# A helical minibinder against a SUKH-4 family immunity protein

A phenylalanine closes the target chain, forming a hydrophobic tail with the leucine before it. The target was a SUKH-4 family immunity protein from Streptomycetaceae, possibly a single domain of it, and the site combined this tail with neighboring loops, strands and helices.

Target sequence: MPQTLGELIRHDADDLAACALPDAARSTLTWAGLPADLPLFFSADRPDAPPAGGVLADLRTHLRAAGSGIEEPVLDVLAGWTRIGTDGFCVIAVQCTGDERGLGSVWAVHPRTGSGRYVNSSVSAFLLSLELLVTSRAAMPGMDPLAAGAAVTALQSGLAEIDPDAFHKDSTWWNVIVDQMWHGLF

Starting binder, 92 residues: SREERRRELEVLNAWTERNIANNKEALVDVAEQIEEVEFELAEARSSGSASPAEVRALERESDELVYFFERISYFKDERAKMLAERKRRSRQ

A model of the two together, with the target as the first chain:
Amino acid sequence: MPQTLGELIRHDADDLAACALPDAARSTLTWAGLPADLPLFFSADRPDAPPAGGVLADLRTHLRAAGSGIEEPVLDVLAGWTRIGTDGFCVIAVQCTGDERGLGSVWAVHPRTGSGRYVNSSVSAFLLSLELLVTSRAAMPGMDPLAAGAAVTALQSGLAEIDPDAFHKDSTWWNVIVDQMWHGLF
Amino acid sequence: SREERRRELEVLNAWTERNIANNKEALVDVAEQIEEVEFELAEARSSGSASPAEVRALERESDELVYFFERISYFKDERAKMLAERKRRSRQ
């Protein structure tokens, strides 16, 4: 499990005390951690090389410090969300304010527009899903097209088993990844 | 073994090269779709016959296509870097 994802970045309870994170997300970040580097998919923020605004920054603070140029009404919605990493393009963040049903969910936030794409219902679901992704992709080089298609179908089913919300919304992060795998884009 | 490692690298490189080629094709296709949606959006804004909801739907479609273009471009560039580095190291 941890070896599959390589180095895992954990955070001290003191660093998490200032964050608005729900208890489940705190627990995952303290005890399990998130992968430091999954090429193409996700890199957790590192305390020794923090992003603009700091490690586990309020998302509005981060986006301002990064010079995003995002409109203030959009930044106001993102205030109180917590940045946890990047997928190489978008900021990956936890929703810590707003509707109670959405608290603790993970989103990919576009760094130039601030628009969000749903990822997972929790940080722990995100971590389990990344592990399944890495395991599934490791077997794909060398597969013929039929076997590759079956592997992508099995991956999608496993991701939905971990988190039914990963695919029930329009154009989620996982919908994009699975669709692109179907088309051999990665 | 050395031979086993070589075969694994060959499979991985071929798979990566195929992904990059697919990315390039997809970027062309998505760029064409963006141009088409931007034309439709300009027509809808100028004509007065399109409802505000129809204009917003075209705007969302354009935003989605731009997102796909940017993400596929990122994947292509990163995979090209990884492939080049992998080939460089294997020649040493």

Binder helix 1 lay against target P141 and the tail, G184 to F186, while helix 2 ran from target R117 past F89 to L40. All structures and effects were obtained by computation, and none by experiment. Each step mutated the current lead, the best design up to that point, and was judged against it.

## Helix 2 and its flanking contacts

Step 1 combined N19L, E70Y and R71Y, and the predicted effect was strongly unfavorable for binding. Binder N19 had hydrogen-bonded to the backbone of target G184, while binder E70 and R71 had formed salt bridges with target R112 and D87, respectively. The variant could not be placed reliably on the target. Losing these polar pairings was a plausible cause, although no single mutation could be blamed.

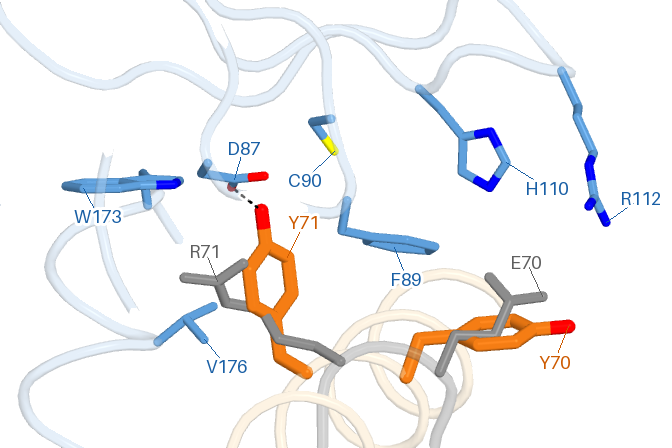
R71Y and E70Y near target D87, F89, H110 and R112, with old side chains in gray, new ones in orange and target residues in blue. Throughout, dashed lines are the polar contacts of just the one model drawn; a bond that most other predictions lack is treated as absent in the text.

Taken alone, the Y74L variant of step 2 was predicted to bind far less tightly than the current lead. Leucine still lay against target G88, and the contacts changed too little to explain the drop. A flat ring might cover the exposed backbone of a glycine better than a branched side chain does.

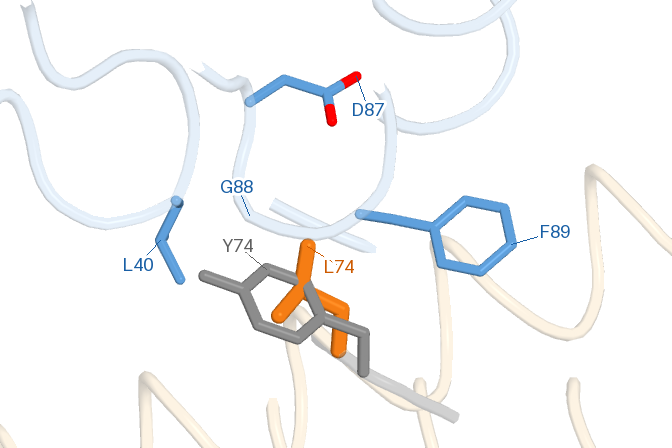
Y74L beside target L40, D87, G88 and F89.

The expected effect of E78D, in step 3, was that binding became neither stronger nor weaker, and it was not retained. The shorter acid still reached target L40, although binder M82 lost touch with target P39.

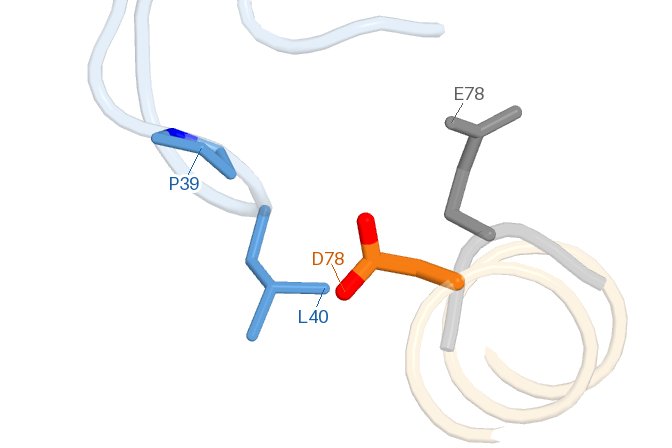
E78D beside target P39 and L40.

Step 4 introduced R79F, whose computed effect was neutral, so the lead stood. Phenylalanine kept the arginine's contact with target L40 and added one with F186. More hydrophobic contact here was apparently not enough to help.

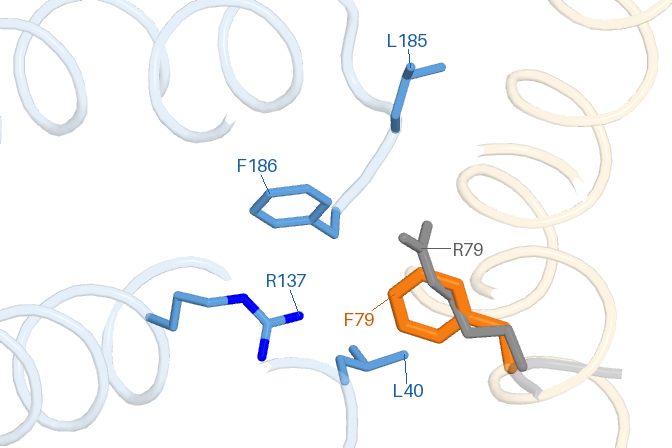
R79F among target L40, R137, L185 and F186.

Taken as a whole, the L12F, Y67L and R79P variant of step 5 was modelled as binding far less tightly. No dependable arrangement of the complex emerged. Binder L12 had touched target P141, binder Y67 had rested on target F89, R117 and V176, and binder R79 had met target L40. Proline, which lacks a backbone amide hydrogen, may have disrupted helix 2, but its effect was not isolated.

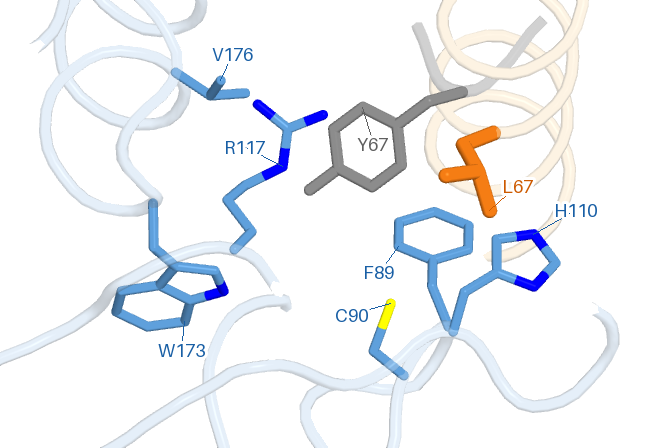
Y67L near target F89, R117 and V176.

In step 6, the predicted result of N22R, I72T and R79Y was much weaker binding. Binder residue 22 lost its hydrogen bond to the target G184 backbone, and residue 72 exchanged packing against target L185 for a hydrogen bond to Q180. Binder Y79 touched target L40 and F186 and hydrogen-bonded to R137. The new polar contacts seemingly failed to offset the losses along the tail.

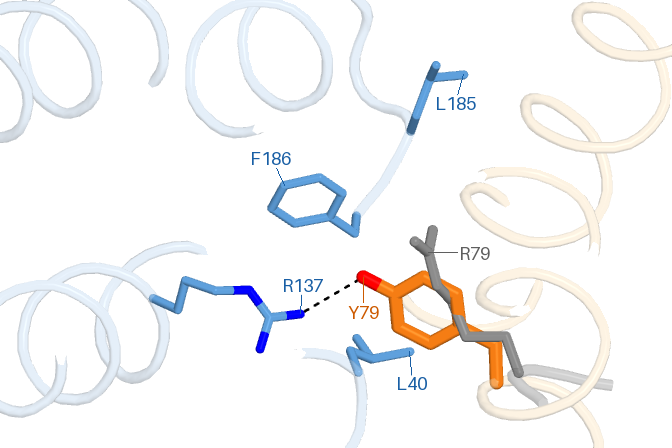
R79Y among target L40, R137, L185 and F186.

## The target's R117 strand and P141 loop

Step 7 brought together V11I, Y67W and F68D, with a computed effect favorable for binding, and this variant became the current lead. Binder I11 kept the valine's contact with target P141. Whereas tyrosine had rested on target F89, R117 and V176, tryptophan spread across C90, H110 and the strand from S115 to R117. Binder residue 68 traded packing on target V176 for a salt bridge with R117. Both the broader ring and the added charge pair could have helped, but their shares were not separable.

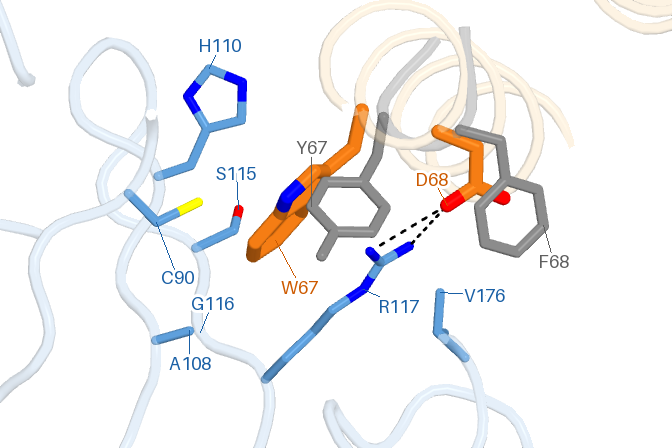
Y67W and F68D with target C90, H110, S115, G116, R117 and V176.

On its own, I11R in step 8 was expected to leave the binder holding the target far less tightly. Isoleucine had packed against target P141, whereas arginine found no lasting partner. New contacts between binder R79 and the target's tail did not compensate, suggesting that the proline ring needed a nonpolar neighbor.

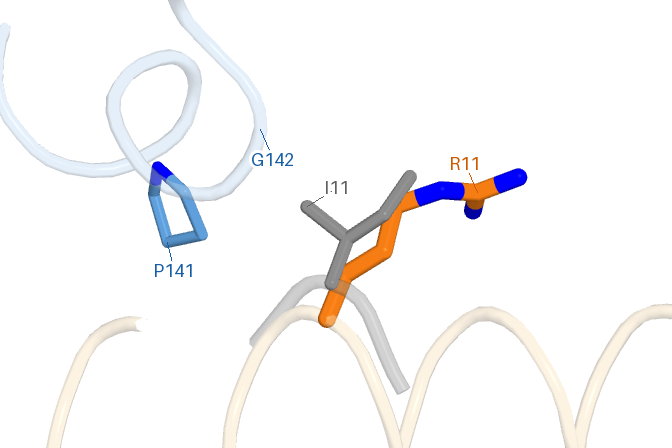
I11R beside target P141 and G142.

## The target's tail and the faces along helix 2

The modelled effect of R79Q, in step 9, was stronger binding, and the mutation was carried forward. Arginine had touched target L40 but sat near the like-charged target R137. Glutamine kept that L40 contact, reached target F186 and hydrogen-bonded to the L185 backbone, although binder N19 lost its bond to target G184. Since uncharged phenylalanine had been neutral in the earlier lead, the gain may have required the backbone bond as well as relief of repulsion.

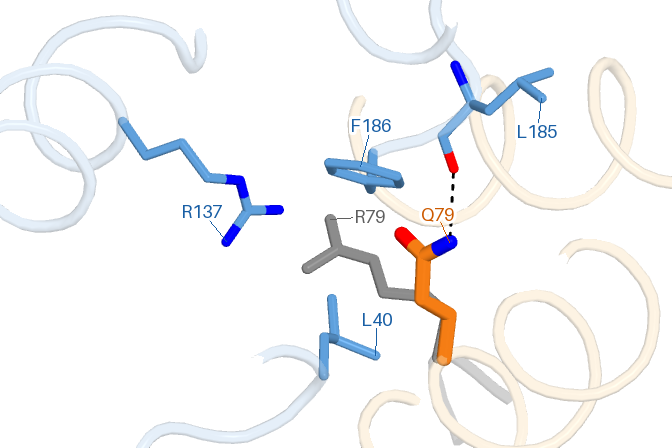
R79Q among target L40, R137, L185 and F186.

Step 10 combined W15F, E64F and W67H, and the predicted effect was highly unfavorable for binding. Binder residue 15 kept target P141 but lost R137 and M140, while binder F64 merely leaned on target R117 where there had been a salt bridge. Binder H67 met only target F89, abandoning the patch that tryptophan had covered. The whole binder also shifted, so the smaller rings were a possible cause rather than a demonstrated one.

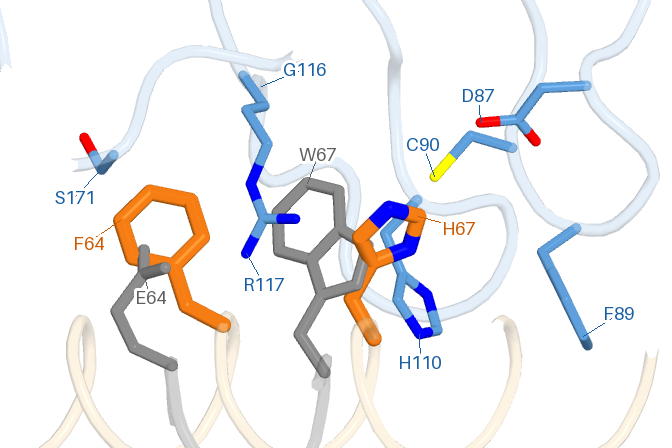
W67H and E64F near target F89, C90, H110 and R117.

The D63N, S73R and F75R variant of step 11 was predicted to bind about as tightly as the current lead, and was set aside. Binder positions 63 and 73 made no persistent target contact before or after. At position 75, arginine gave up the phenylalanine's contact with target L40, retained F186 and hydrogen-bonded to Q180, in what appeared to be an even exchange.

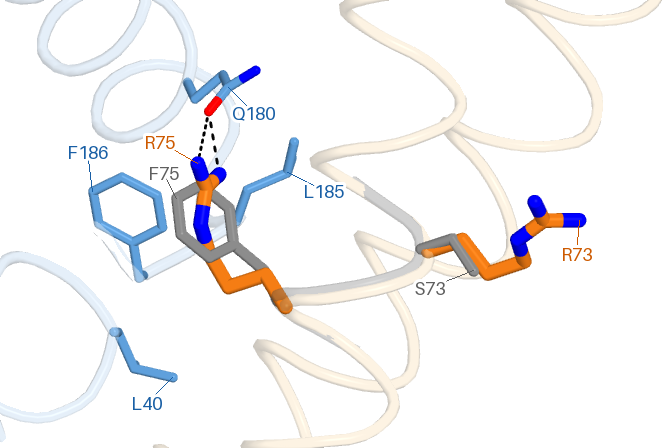
F75R and S73R with target L40, Q180, L185 and F186.

Step 12 tested F75R by itself, and the expected result was neither stronger nor weaker binding, leaving the lead unchanged. Arginine again lay against target F186, now hydrogen-bonding to both Q180 and the L40 backbone. Its long aliphatic stem and polar tip together seemed able to stand in for the ring.

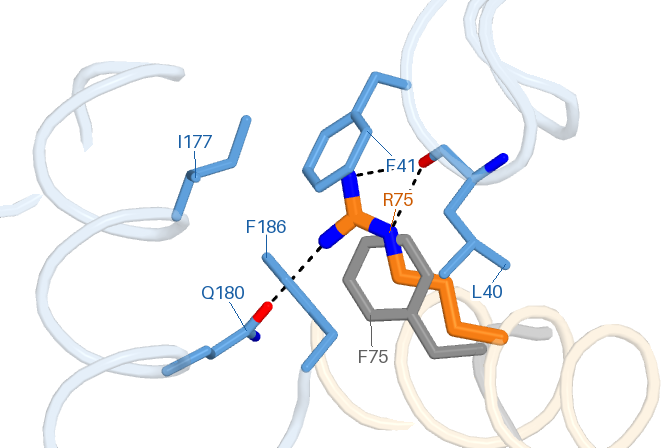
F75R among target L40, F41, Q180 and F186.

## Polar contacts on both helices

In step 13, E64N was computed to be neutral for binding and was not adopted. The salt bridge to target R117 dwindled to a glancing contact. That pairing appeared dispensable, perhaps because binder D68 also engaged the same arginine.

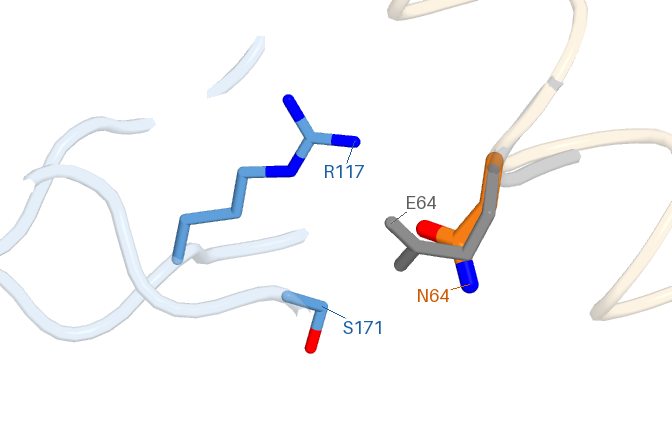
E64N beside target R117 and S171.

Taken alone, the N22H variant of step 14 was predicted to bind less tightly than the current lead. Histidine stayed against target G184 but lost the asparagine's hydrogen bond to its backbone. Arginine had done the same in step 6, consistent with a small amide best fitting this bond.

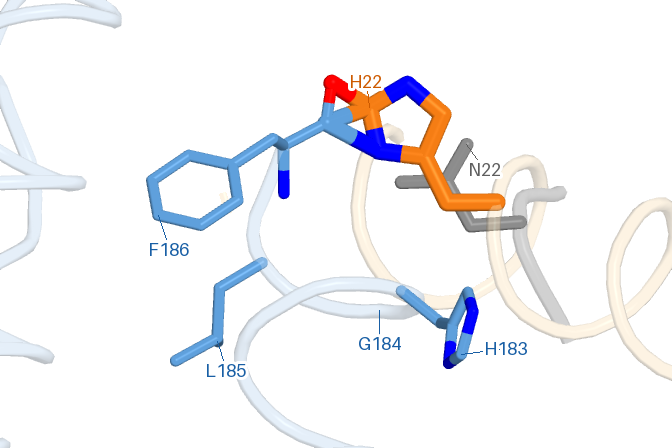
N22H beside target H183, G184, L185 and F186.

The modelled consequence of E70L, in step 15, was much weaker binding. Leucine preserved packing on target F89 but could form neither the hydrogen bond to H110 nor the salt bridge with R112. Binder E64 and W67 also lost their links to target R117 and G116, respectively. The carboxylate therefore seemed to anchor this stretch of helix 2.

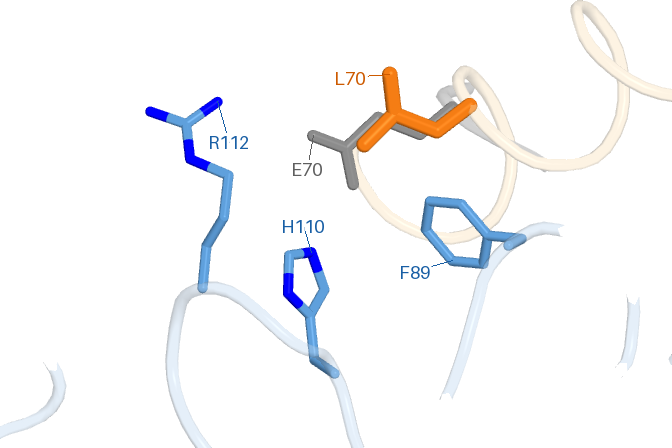
E70L with target F89, H110 and R112.

## Between target L40 and the tail

Step 16 introduced N23S, E38S and F75R, whose joint predicted effect was favorable for binding, and all three entered the current lead. Binder S23 kept the asparagine's hydrogen bond to the target L185 backbone without its packing, and position 38 remained off the interface. Binder R75 touched target L40 and F186, as phenylalanine had, and added F41 and a hydrogen bond to the L40 backbone. Binder R71 gained contact with target F89 and a bond to the D87 backbone. Because F75R alone had been neutral, the improvement presumably depended on one or both serines, with or without the arginine.

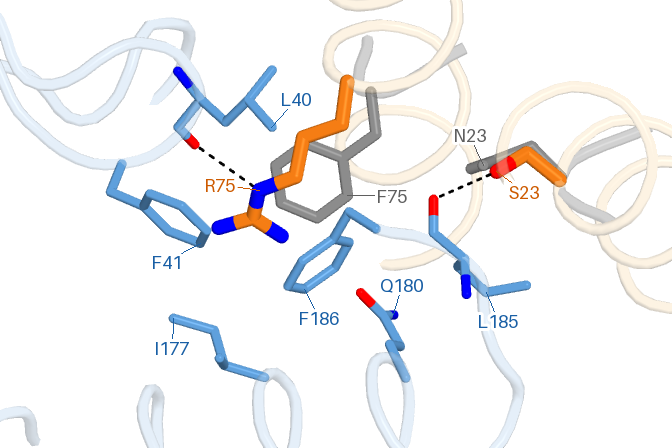
F75R and N23S among target L40, F41, L185 and F186.

The R75K variant of step 17 was expected to bind about as tightly as the current lead, which was kept. Lysine still lay against target L40 and F186 but lost F41 and the backbone hydrogen bond. Those extra contacts thus appeared to contribute little.

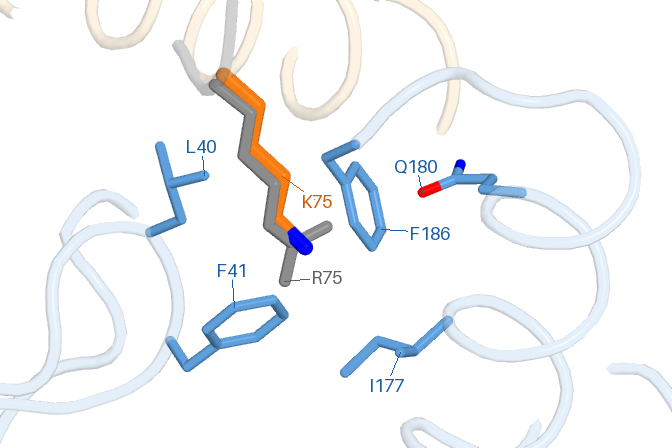
R75K among target L40, F41, Q180 and F186.

## The interface as a whole

The best design came from step 16 and carried V11I, N23S, E38S, Y67W, F68D, F75R and R79Q. It was predicted to bind far better than the starting design, with a confidently modelled interface.

Final sequence: SREERRRELEILNAWTERNIANSKEALVDVAEQIEEVSFELAEARSSGSASPAEVRALERESDELVWDFERISYRKDEQAKMLAERKRRSRQ

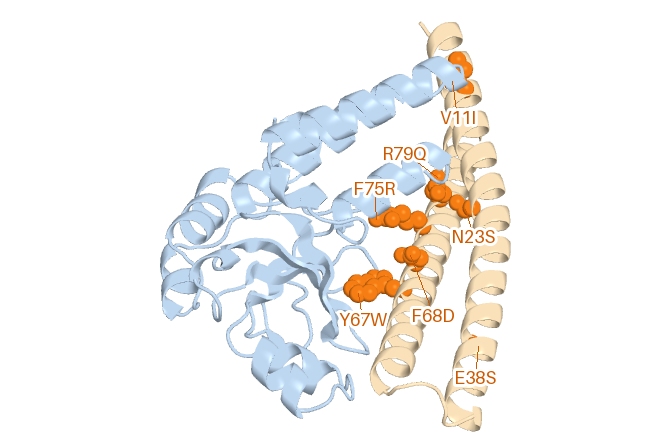
The final complex, with the target in pale blue, the binder in pale orange and side chains that differ from the start as orange spheres.

On binder helix 1, the predictions favored a branched nonpolar residue at position 11 against target P141, and asparagine at 22 to bond with the tail's backbone. On helix 2, they favored glutamate at 70 facing target H110 and R112, tyrosine at 74 over target G88, and glutamine at 79 reaching the target L185 backbone. Binder W15, S23, W67, D68 and R71 also belonged to the preferred interface, although they were tested only in combinations. Position 75 accepted phenylalanine, arginine or lysine, each able to lie against target F186, and positions 64 and 78 tolerated shorter polar side chains. The predictions argued against arginine at 11, histidine at 22 and leucine at 70 or 74 and, less directly, against shrinking the tryptophans or placing proline within helix 2.